# Side-chain recognition between a minibinder and profilin-1

The target was profilin-1 from Artemisia vulgaris.

Target sequence: SWQTYVDDHLMCDIEGTGQHLTSAAIFGTDGTVWAKSASFPEFKPNEIDAIIKEFNEAGQLAPTGLFLGGAKYMVIQGEAGAVIRGKKGAGGICIKKTGQAMVFGIYDEPVAPGQCNMVVERLGDYLLDQGM

Starting binder sequence: ELSEEARKRYLEFRKKLDEIAAEVLGGGYSSPDNEAYYKAWDYLPVLIEKEDLWEEVYEAISKMSDEELEKILEELRKLLEEEKKKRQ

The predicted pose of the binder on its target:
Amino acid sequence: SWQTYVDDHLMCDIEGTGQHLTSAAIFGTDGTVWAKSASFPEFKPNEIDAIIKEFNEAGQLAPTGLFLGGAKYMVIQGEAGAVIRGKKGAGGICIKKTGQAMVFGIYDEPVAPGQCNMVVERLGDYLLDQGM
Amino acid sequence: ELSEEARKRYLEFRKKLDEIAAEVLGGGYSSPDNEAYYKAWDYLPVLIEKEDLWEEVYEAISKMSDEELEKILEELRKLLEEEKKKRQ
Repeated sequence: SWQTYVDDHLMCDIEGTGQHLTSAAIFGTDGTVWAKSASFPEFKPNEIDAIIKEFNEAGQLAPTGLFLGGAKYMVIQGEAGAVIRGKKGAGGICIKKTGQAMVFGIYDEPVAPGQCNMVVERLGDYLLDQGM
Repeated sequence: ELSEEARKRYLEFRKKLDEIAAEVLGGGYSSPDNEAYYKAWDYLPVLIEKEDLWEEVYEAISKMSDEELEKILEELRKLLEEEKKKRQ
């Protein structure tokens, strides 16, 4: 199930470090929620629409910020149409788009940006390999 | 929301920061696990003296003069060079 991907592959212990993402979710590319952790922020439809627009045409969020659950992330890097990486203080967000899904991971200290990015993007790559 | 002019100033800063990152860290500067690149973003609030106002970095950058921005960019270059050496 999609909830199993969130619970077992996104919210799990990161590489034996004892660390975990703060929250995670998987959305369809149409903006519908397929699964989310209990901790995932209460988001607004316009926040998700803006993320979808960024995947469709990169460069929209860099000068304005990425908003999710009322939190603002600076968009610092990404791969056009595939990945958005944002930062908020020592924490941040990674969003990986596949053919049908968007995989979200949110982290705070002591999780490092690279840990979150790799967990999220690895699941996204796996889904792409499965034709998703 | 930033004005059109403020957005342009911020995007110009971003372009220059990325050029510096590419020069110092190489073509892999944007990899998902490049900690030195991520550290540049940790230094910005300190360099612009807004340590507790992370969310206002966009506005702060957009209001700076060209001379102030060039000074910030040069400091970031030095910090990126230091971060690269620490990870060797």

The structures and binding effects described here all came from computation, and none was measured.

Mutant 1. The mutation W41V fell in the binder's second helix, where the tryptophan had packed against the target's M74, I76 and K87. Its predicted effect on binding was an impairment, and the starting design remained the running best. The valine only grazed M74 and I76, while the binder's Y37 moved its hydrogen bond from the backbone of target I76 to that of Q77. A short, branched side chain probably could not span the surface that the indole had covered.

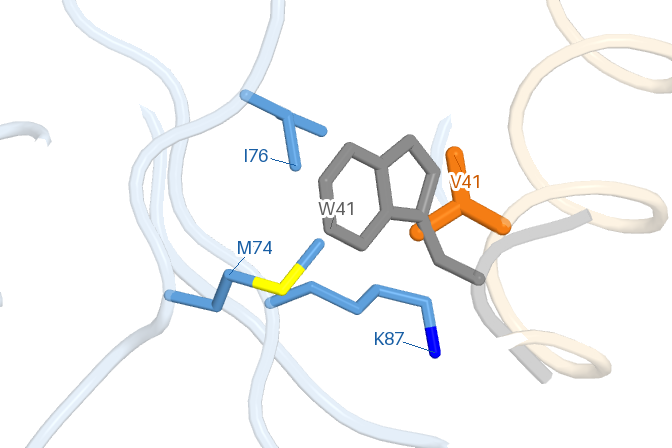
W41V beside target M74, I76 and K87, with the old side chain in gray, the new one in orange and target residues in blue. Dashes in these pictures mark polar contacts in a single prediction; the text follows the consensus of the predictions, so the two can differ.

Mutant 2. R14W in the first helix was combined with E55D in the third. R14 had packed on target I76 and hydrogen-bonded to the backbone of V75 and I76, whereas E55 had scarcely reached target K72. The pair improved predicted binding and became the running best. W14 kept the bond to V75 and packed on both A62 and I76, and D55 formed a salt bridge with K72. Elsewhere, binder S31 gained a backbone hydrogen bond to target R85 and binder P32 met target E121, although binder Y58 lost some packing. Either the broad ring or the new charge pair could have supplied the gain.

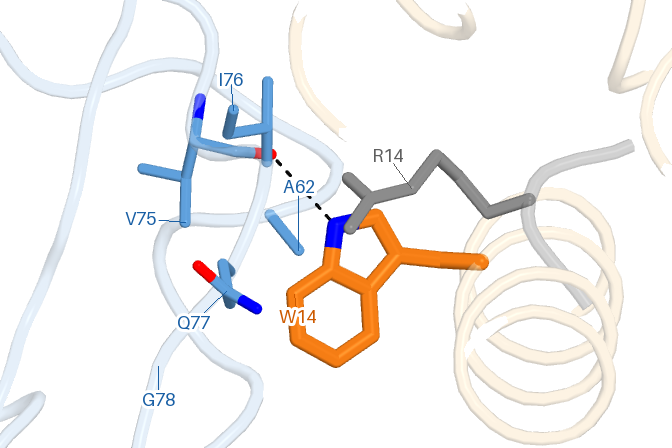
R14W with target A62, V75, I76, Q77 and G78.

Mutant 3. Y37K and Y58F replaced tyrosines in the second and third helices. Y37 had hydrogen-bonded to the backbone of target I76 and packed on Q77, and Y58 had rested on target P63 and K72. With these two mutations, predicted binding suffered severely, and both were dropped. No reliable bound arrangement emerged, so the loss could not be divided between the ring removed at position 37 and the hydroxyl removed at 58.

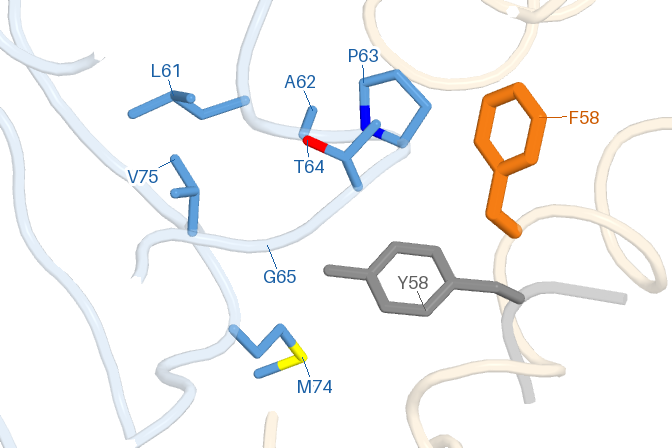
Y58F with the target's L61 to G65 stretch, M74 and V75.

Mutant 4. Y10I altered a first-helix residue that had lain against the target's A62 and P63. The model suggested that it left affinity lower than before, and the tyrosine was retained. Isoleucine held on to P63 but lost A62, and a new contact between binder Y58 and target G65 did not compensate. A flat ring probably covered this target loop better than a branched aliphatic group.

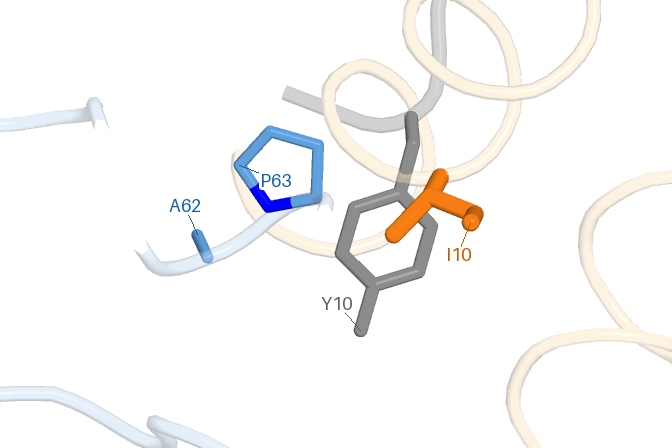
Y10I with target A62 and P63.

Mutant 5. W14Y exchanged the indole that had packed on target A62 and I76 and bonded to the backbone of V75. The predicted effect was about neutral, and mutant 2 stayed the running best. Tyrosine packed on A62, V75 and I76 and found a different backbone partner in Q77, while binder P32 lost contact with target E121. One aromatic ring bearing a hydrogen-bond donor could apparently stand in for another.

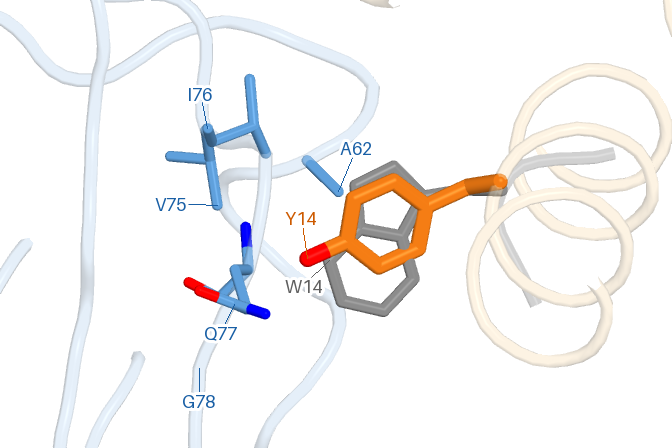
W14Y with target A62 and V75 to G78.

Mutant 6. D18N changed a first-helix aspartate that had made no consistent contact with the target. The mutation strengthened predicted binding and was carried forward in a new running best. Asparagine merely brushed target I76 and Q77, too little to explain the gain. Possibly a neutral amide was easier to place at the edge of the interface than a carboxylate, which is costly to strip of water.

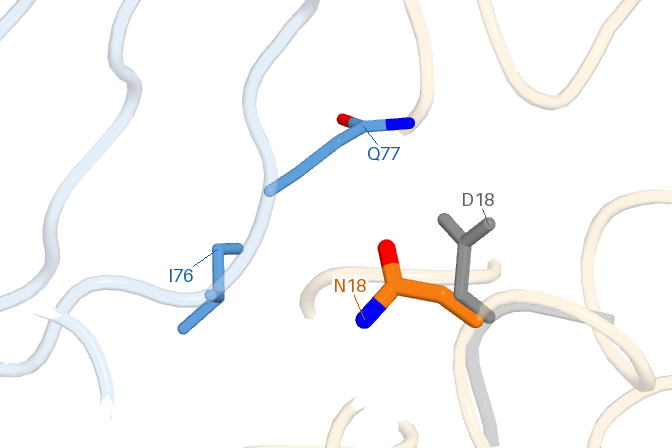
D18N with target I76 and Q77.

Mutant 7. W14L was paired with S31G, in the loop after the binder's first helix. W14 had by now packed on target A62, I76 and Q77 while bonding to V75, and the backbone of S31 had bonded to target R85. In this mutant, computed binding suffered heavily, and neither change was kept. Leucine made only glancing contact with A62, as did glycine with Q77 and R85. The binder's Y10 and Y29 also lost their packing on target P63 and Q77, respectively. A smaller side chain and a more flexible loop may each have contributed.

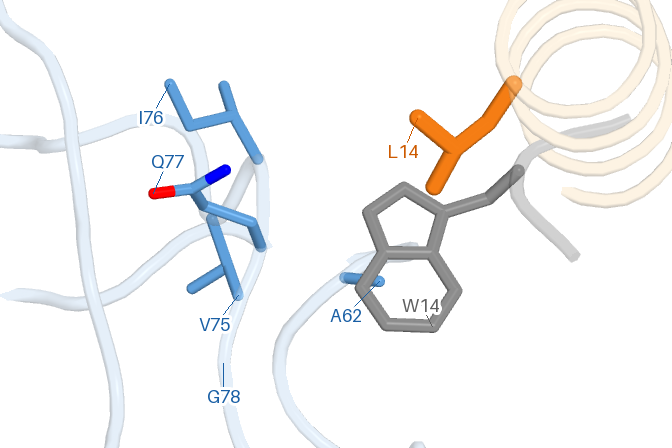
W14L with target A62, V75, I76 and Q77.

Mutant 8. S31I and N34E both lay in that binder loop, where S31 had made its backbone bond to target R85 and N34 had lightly touched target Q77. The model put affinity far lower than before, and the running best was unchanged. E34 gained a salt bridge with R85 and a hydrogen bond to target N117, but I31 hardly engaged the target. The backbone bonds from binder S30 to R85 and from binder P32 to N117 disappeared, as did the packing of binder Y29 on Q77. The loop's original fit seemed to be worth more than the added charge pair.

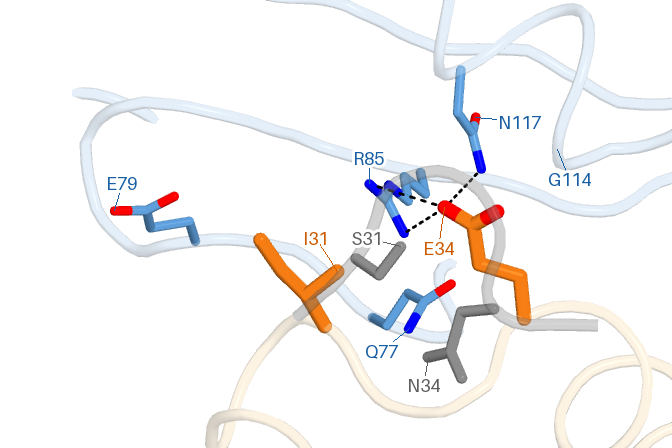
S31I and N34E with target Q77, E79, R85, G114 and N117.

Mutant 9. N18R replaced the asparagine that had sat at the fringe of target I76 and Q77. The prediction was a large impairment of binding, so asparagine stayed. Arginine only skimmed target I76 and G78, and binder Y29 came away from Q77. The long, charged side chain found no partner and may have disturbed its neighbors, although such sparse contacts left the size of the loss unexplained.

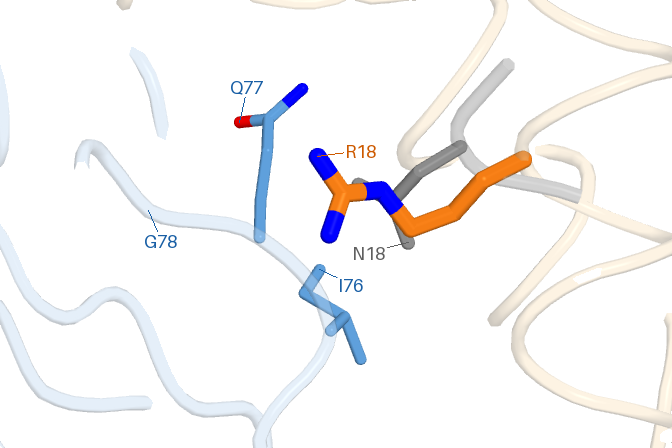
N18R with target I76, Q77 and G78.

Mutant 10. W14F acted alone on the residue that had covered target A62, I76 and Q77 and bonded to the V75 backbone. It greatly weakened predicted binding and was discarded. Phenylalanine still packed on A62 and I76, but lost Q77 and the hydrogen bond. Since tyrosine had been tolerated in mutant 5, the result suggested that the ring needed a polar group able to reach the target's backbone.

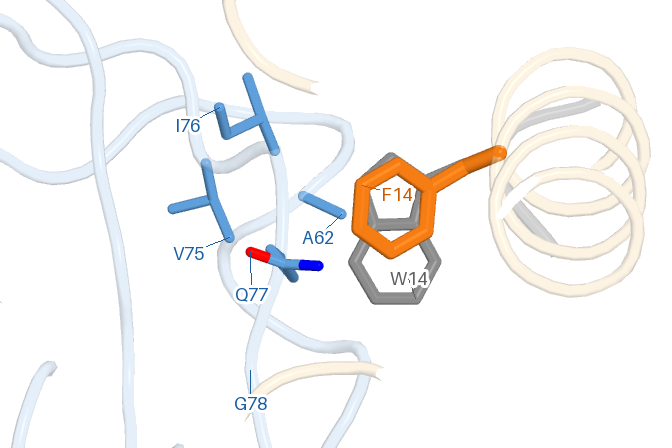
W14F with target A62, V75, I76 and Q77.

Mutant 11. W14K put a flexible, charged side chain in place of the same indole, with its contacts to target A62, V75, I76 and Q77. Modelled binding suffered greatly, and tryptophan remained. Lysine packed on A62 and I76 but made no backbone bond, despite carrying a donor. Binder Y29 and Y38 lost their packing on target Q77 and K87, respectively, while binder D55 gained packing on target K72. The donor probably served best when held in position by a rigid, flat group.

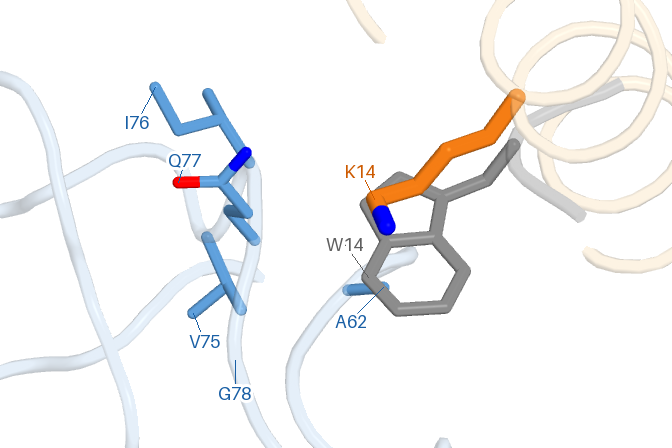
W14K with target A62 and V75 to G78.

Mutant 12. L2R, near the binder's amino terminus, accompanied Y37P in the second helix. L2 had only just reached target P63, while Y37 had packed on target I76 and Q77 and bonded to the I76 backbone. The model suggested that affinity ended far lower than before, and the pair was set aside. The binder could not be placed with confidence. Proline removed both a ring and a backbone amide hydrogen, making it the likelier cause, but it was not tested alone.

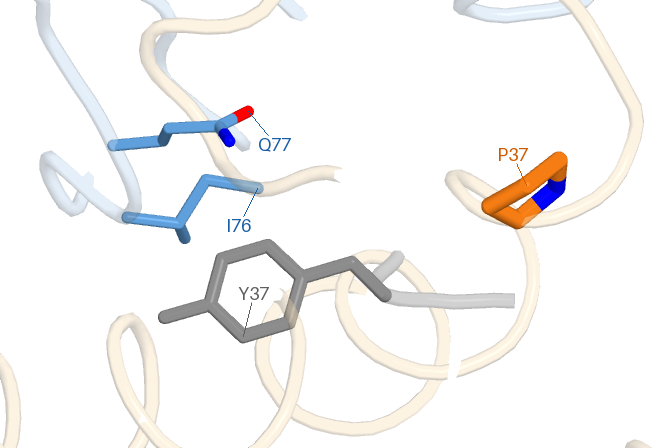
Y37P, laid onto the earlier design's pose, with target I76 and Q77.

Mutant 13. W41E introduced an acid where tryptophan had spanned target M74, I76 and K87. The computed effect on binding was a severe impairment, and the mutation was not kept. No dependable complex was obtained, even though K87 offered a possible charge partner. Together with mutant 1, this implied a need for a large nonpolar face over the methionine and isoleucine.

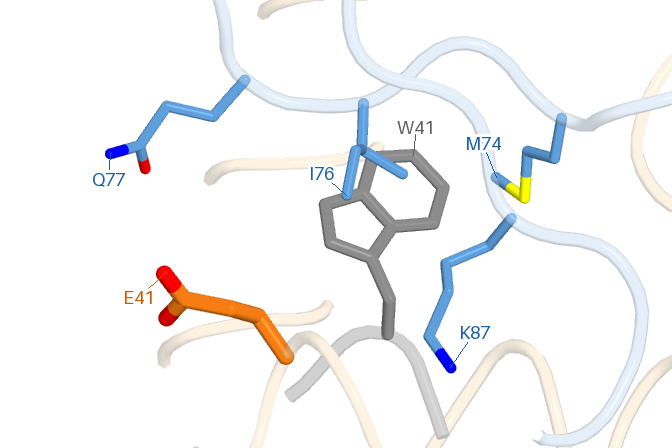
W41E with target M74, I76, Q77 and K87.

Mutant 14. N18I was made together with the loop mutation P32G. N18 had lightly contacted target I76 and Q77, while P32 had packed on N117, M118 and E121 in a target helix and bonded to N117 through its backbone. The combination sharply weakened predicted binding, and mutant 6 remained the running best. The model settled on no convincing placement. Glycine would have given up proline's packing and rigidity, though the loss of the amide at position 18 may also have mattered.

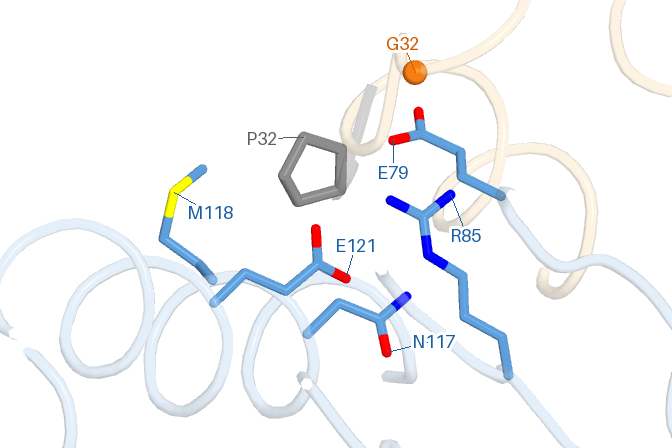
P32G, laid onto the earlier design's pose, with target R85, N117, M118 and E121.

Mutant 15. Y29L changed a loop residue that had packed on target Q77 and made a backbone hydrogen bond with it. Here predicted binding suffered, and the tyrosine was kept. Leucine lost both interactions and instead formed a backbone bond with target R85. The ring had probably helped to seat the loop against Q77.

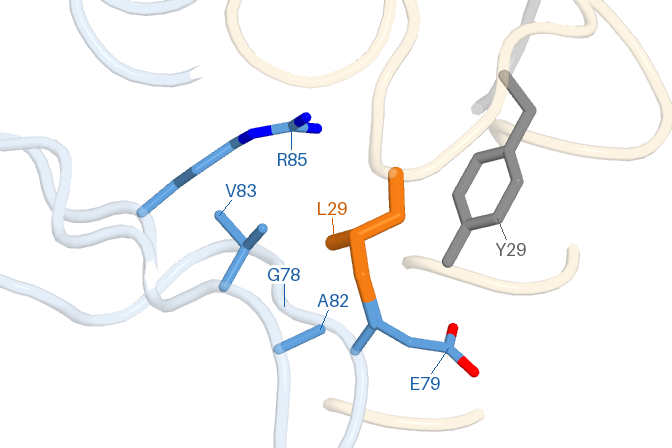
Y29L, with the old binder laid onto the new pose, beside target G78, E79, A82, V83 and R85.

Mutant 16. R7A in the first helix was joined by Y38H in the second. R7 had packed on target P63, and Y38 had packed on target I76, K87 and P113 while hydrogen-bonding to N117. The model left affinity much lower than before, and both mutations were dropped. Alanine scarcely met P63, and histidine retained only P113. Binder Y10 also came off target A62 and P63, and binder P32 lost its bond to N117. Shorter side chains appeared to loosen two separate patches, with neither mutation's share resolved.

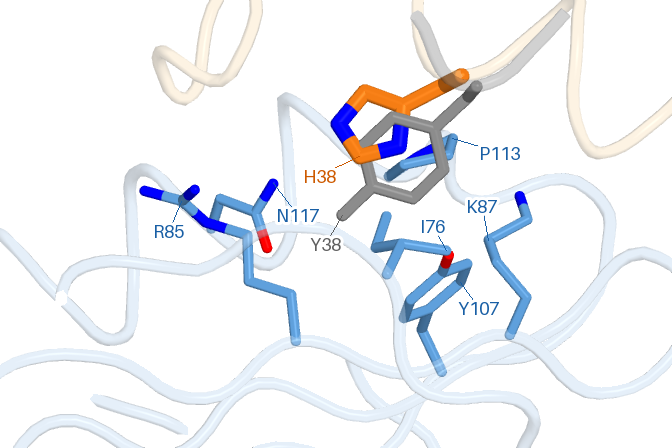
Y38H with target I76, R85, K87, Y107, P113 and N117.

Mutant 17. W54F altered a third-helix tryptophan that had packed on target M74 and K87. Its predicted effect was an improvement in binding, and it became the running best. Phenylalanine kept M74 and traded K87 for target T64, G65 and K72. Binder N18 gained a hydrogen bond to target Q77 and binder D55 packed on K72, although binder Y58 left M74. The smaller ring seemed to fit between the target's loop and strand better than the indole had.

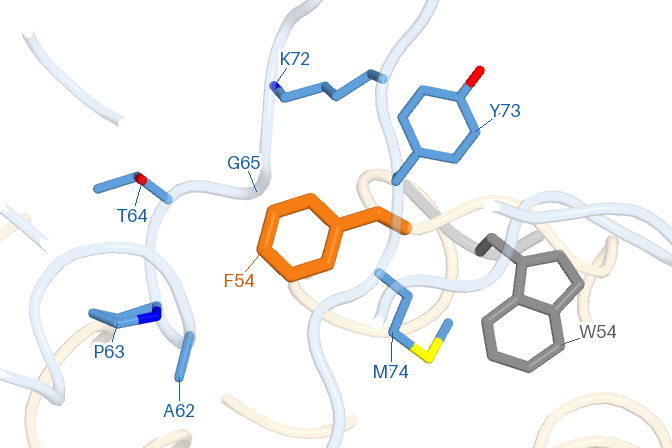
W54F with target A62 to G65 and K72 to M74.

Mutant 18. D42A in the second helix was combined with L53M in the loop before the third. D42 had formed a salt bridge with target K87, and L53 had been in marginal contact with target M74. The pair weakened predicted binding substantially and was not adopted. Alanine made no lasting contact, while methionine packed on M74. Binder L11 reached target G59 and binder W41 bonded to the I76 backbone, but binder N18, Y29 and Y37 all lost hydrogen bonds to target Q77. The added contacts apparently could not repay the lost polar interactions, though neither mutation was isolated.

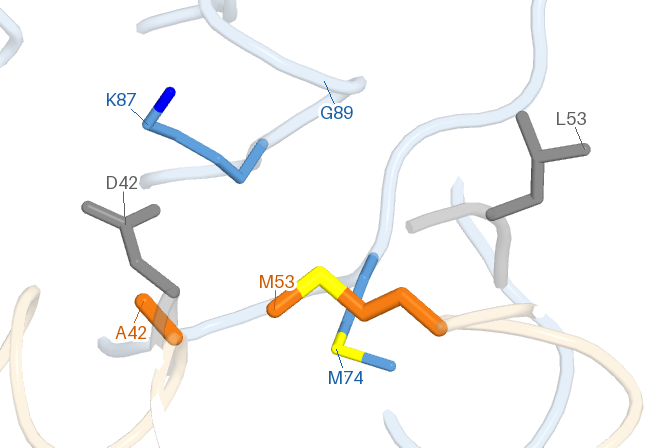
D42A and L53M with target M74, K87 and G89.

Mutant 19. W14S and W41V replaced two binder tryptophans that had both touched target I76. W14 had also engaged A62, V75 and Q77, and W41 had covered M74 and K87. With both mutations, expected binding suffered severely, and the running best stood. No trustworthy bound structure resulted. W41V alone had already been unfavorable in the starting design, and serine probably compounded the loss by removing another ring from the same surface.

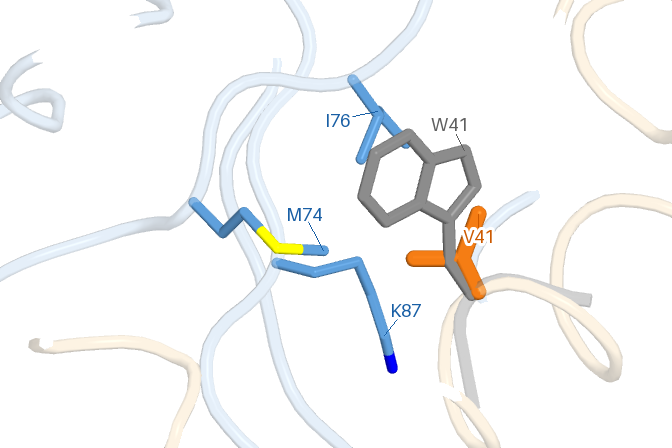
W41V with target M74, I76 and K87.

The best design overall was mutant 17, which carried R14W, D18N, W54F and E55D. Its predicted binding was far better than that of the starting design, and its interface was modelled with confidence.

Final binder sequence: ELSEEARKRYLEFWKKLNEIAAEVLGGGYSSPDNEAYYKAWDYLPVLIEKEDLFDEVYEAISKMSDEELEKILEELRKLLEEEKKKRQ

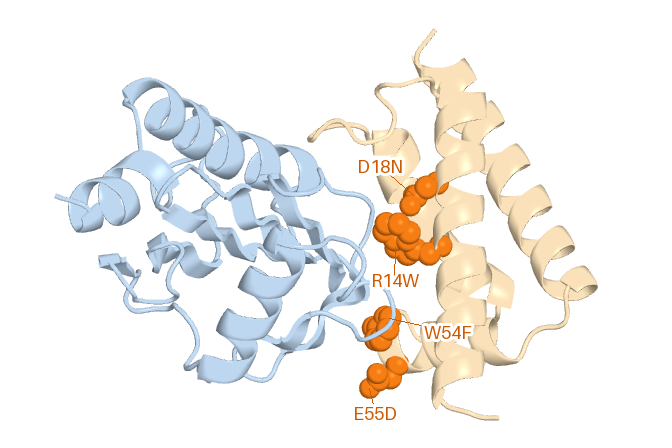
The final complex, with the target in pale blue, the binder in pale orange and the side chains that differ from the start as orange spheres.

The predictions favored a binder that laid aromatic rings over the target's M74 and I76 and the neighboring loop at A62 and P63. Binder position 41 did best with tryptophan and position 10 with tyrosine. Position 14 called for a ring that could also hydrogen-bond to the target's backbone, either tryptophan or tyrosine, whereas position 54 preferred the more compact phenylalanine. Tyrosines at 37, 38 and 58 completed this surface, although they were changed only in paired mutations.

Around that core, the predictions favored a small neutral amide at binder position 18 and tyrosine at 29, both facing target Q77. The best design also kept the loop of S30, S31 and P32 beside target R85 and N117, and aspartates at 42 and 55 opposite target K87 and K72, though none of these was tested singly. The changes to avoid were small or charged replacements for the core rings, phenylalanine at 14, arginine at 18, and new contacts gained at the cost of existing hydrogen bonds to target Q77, R85 and N117.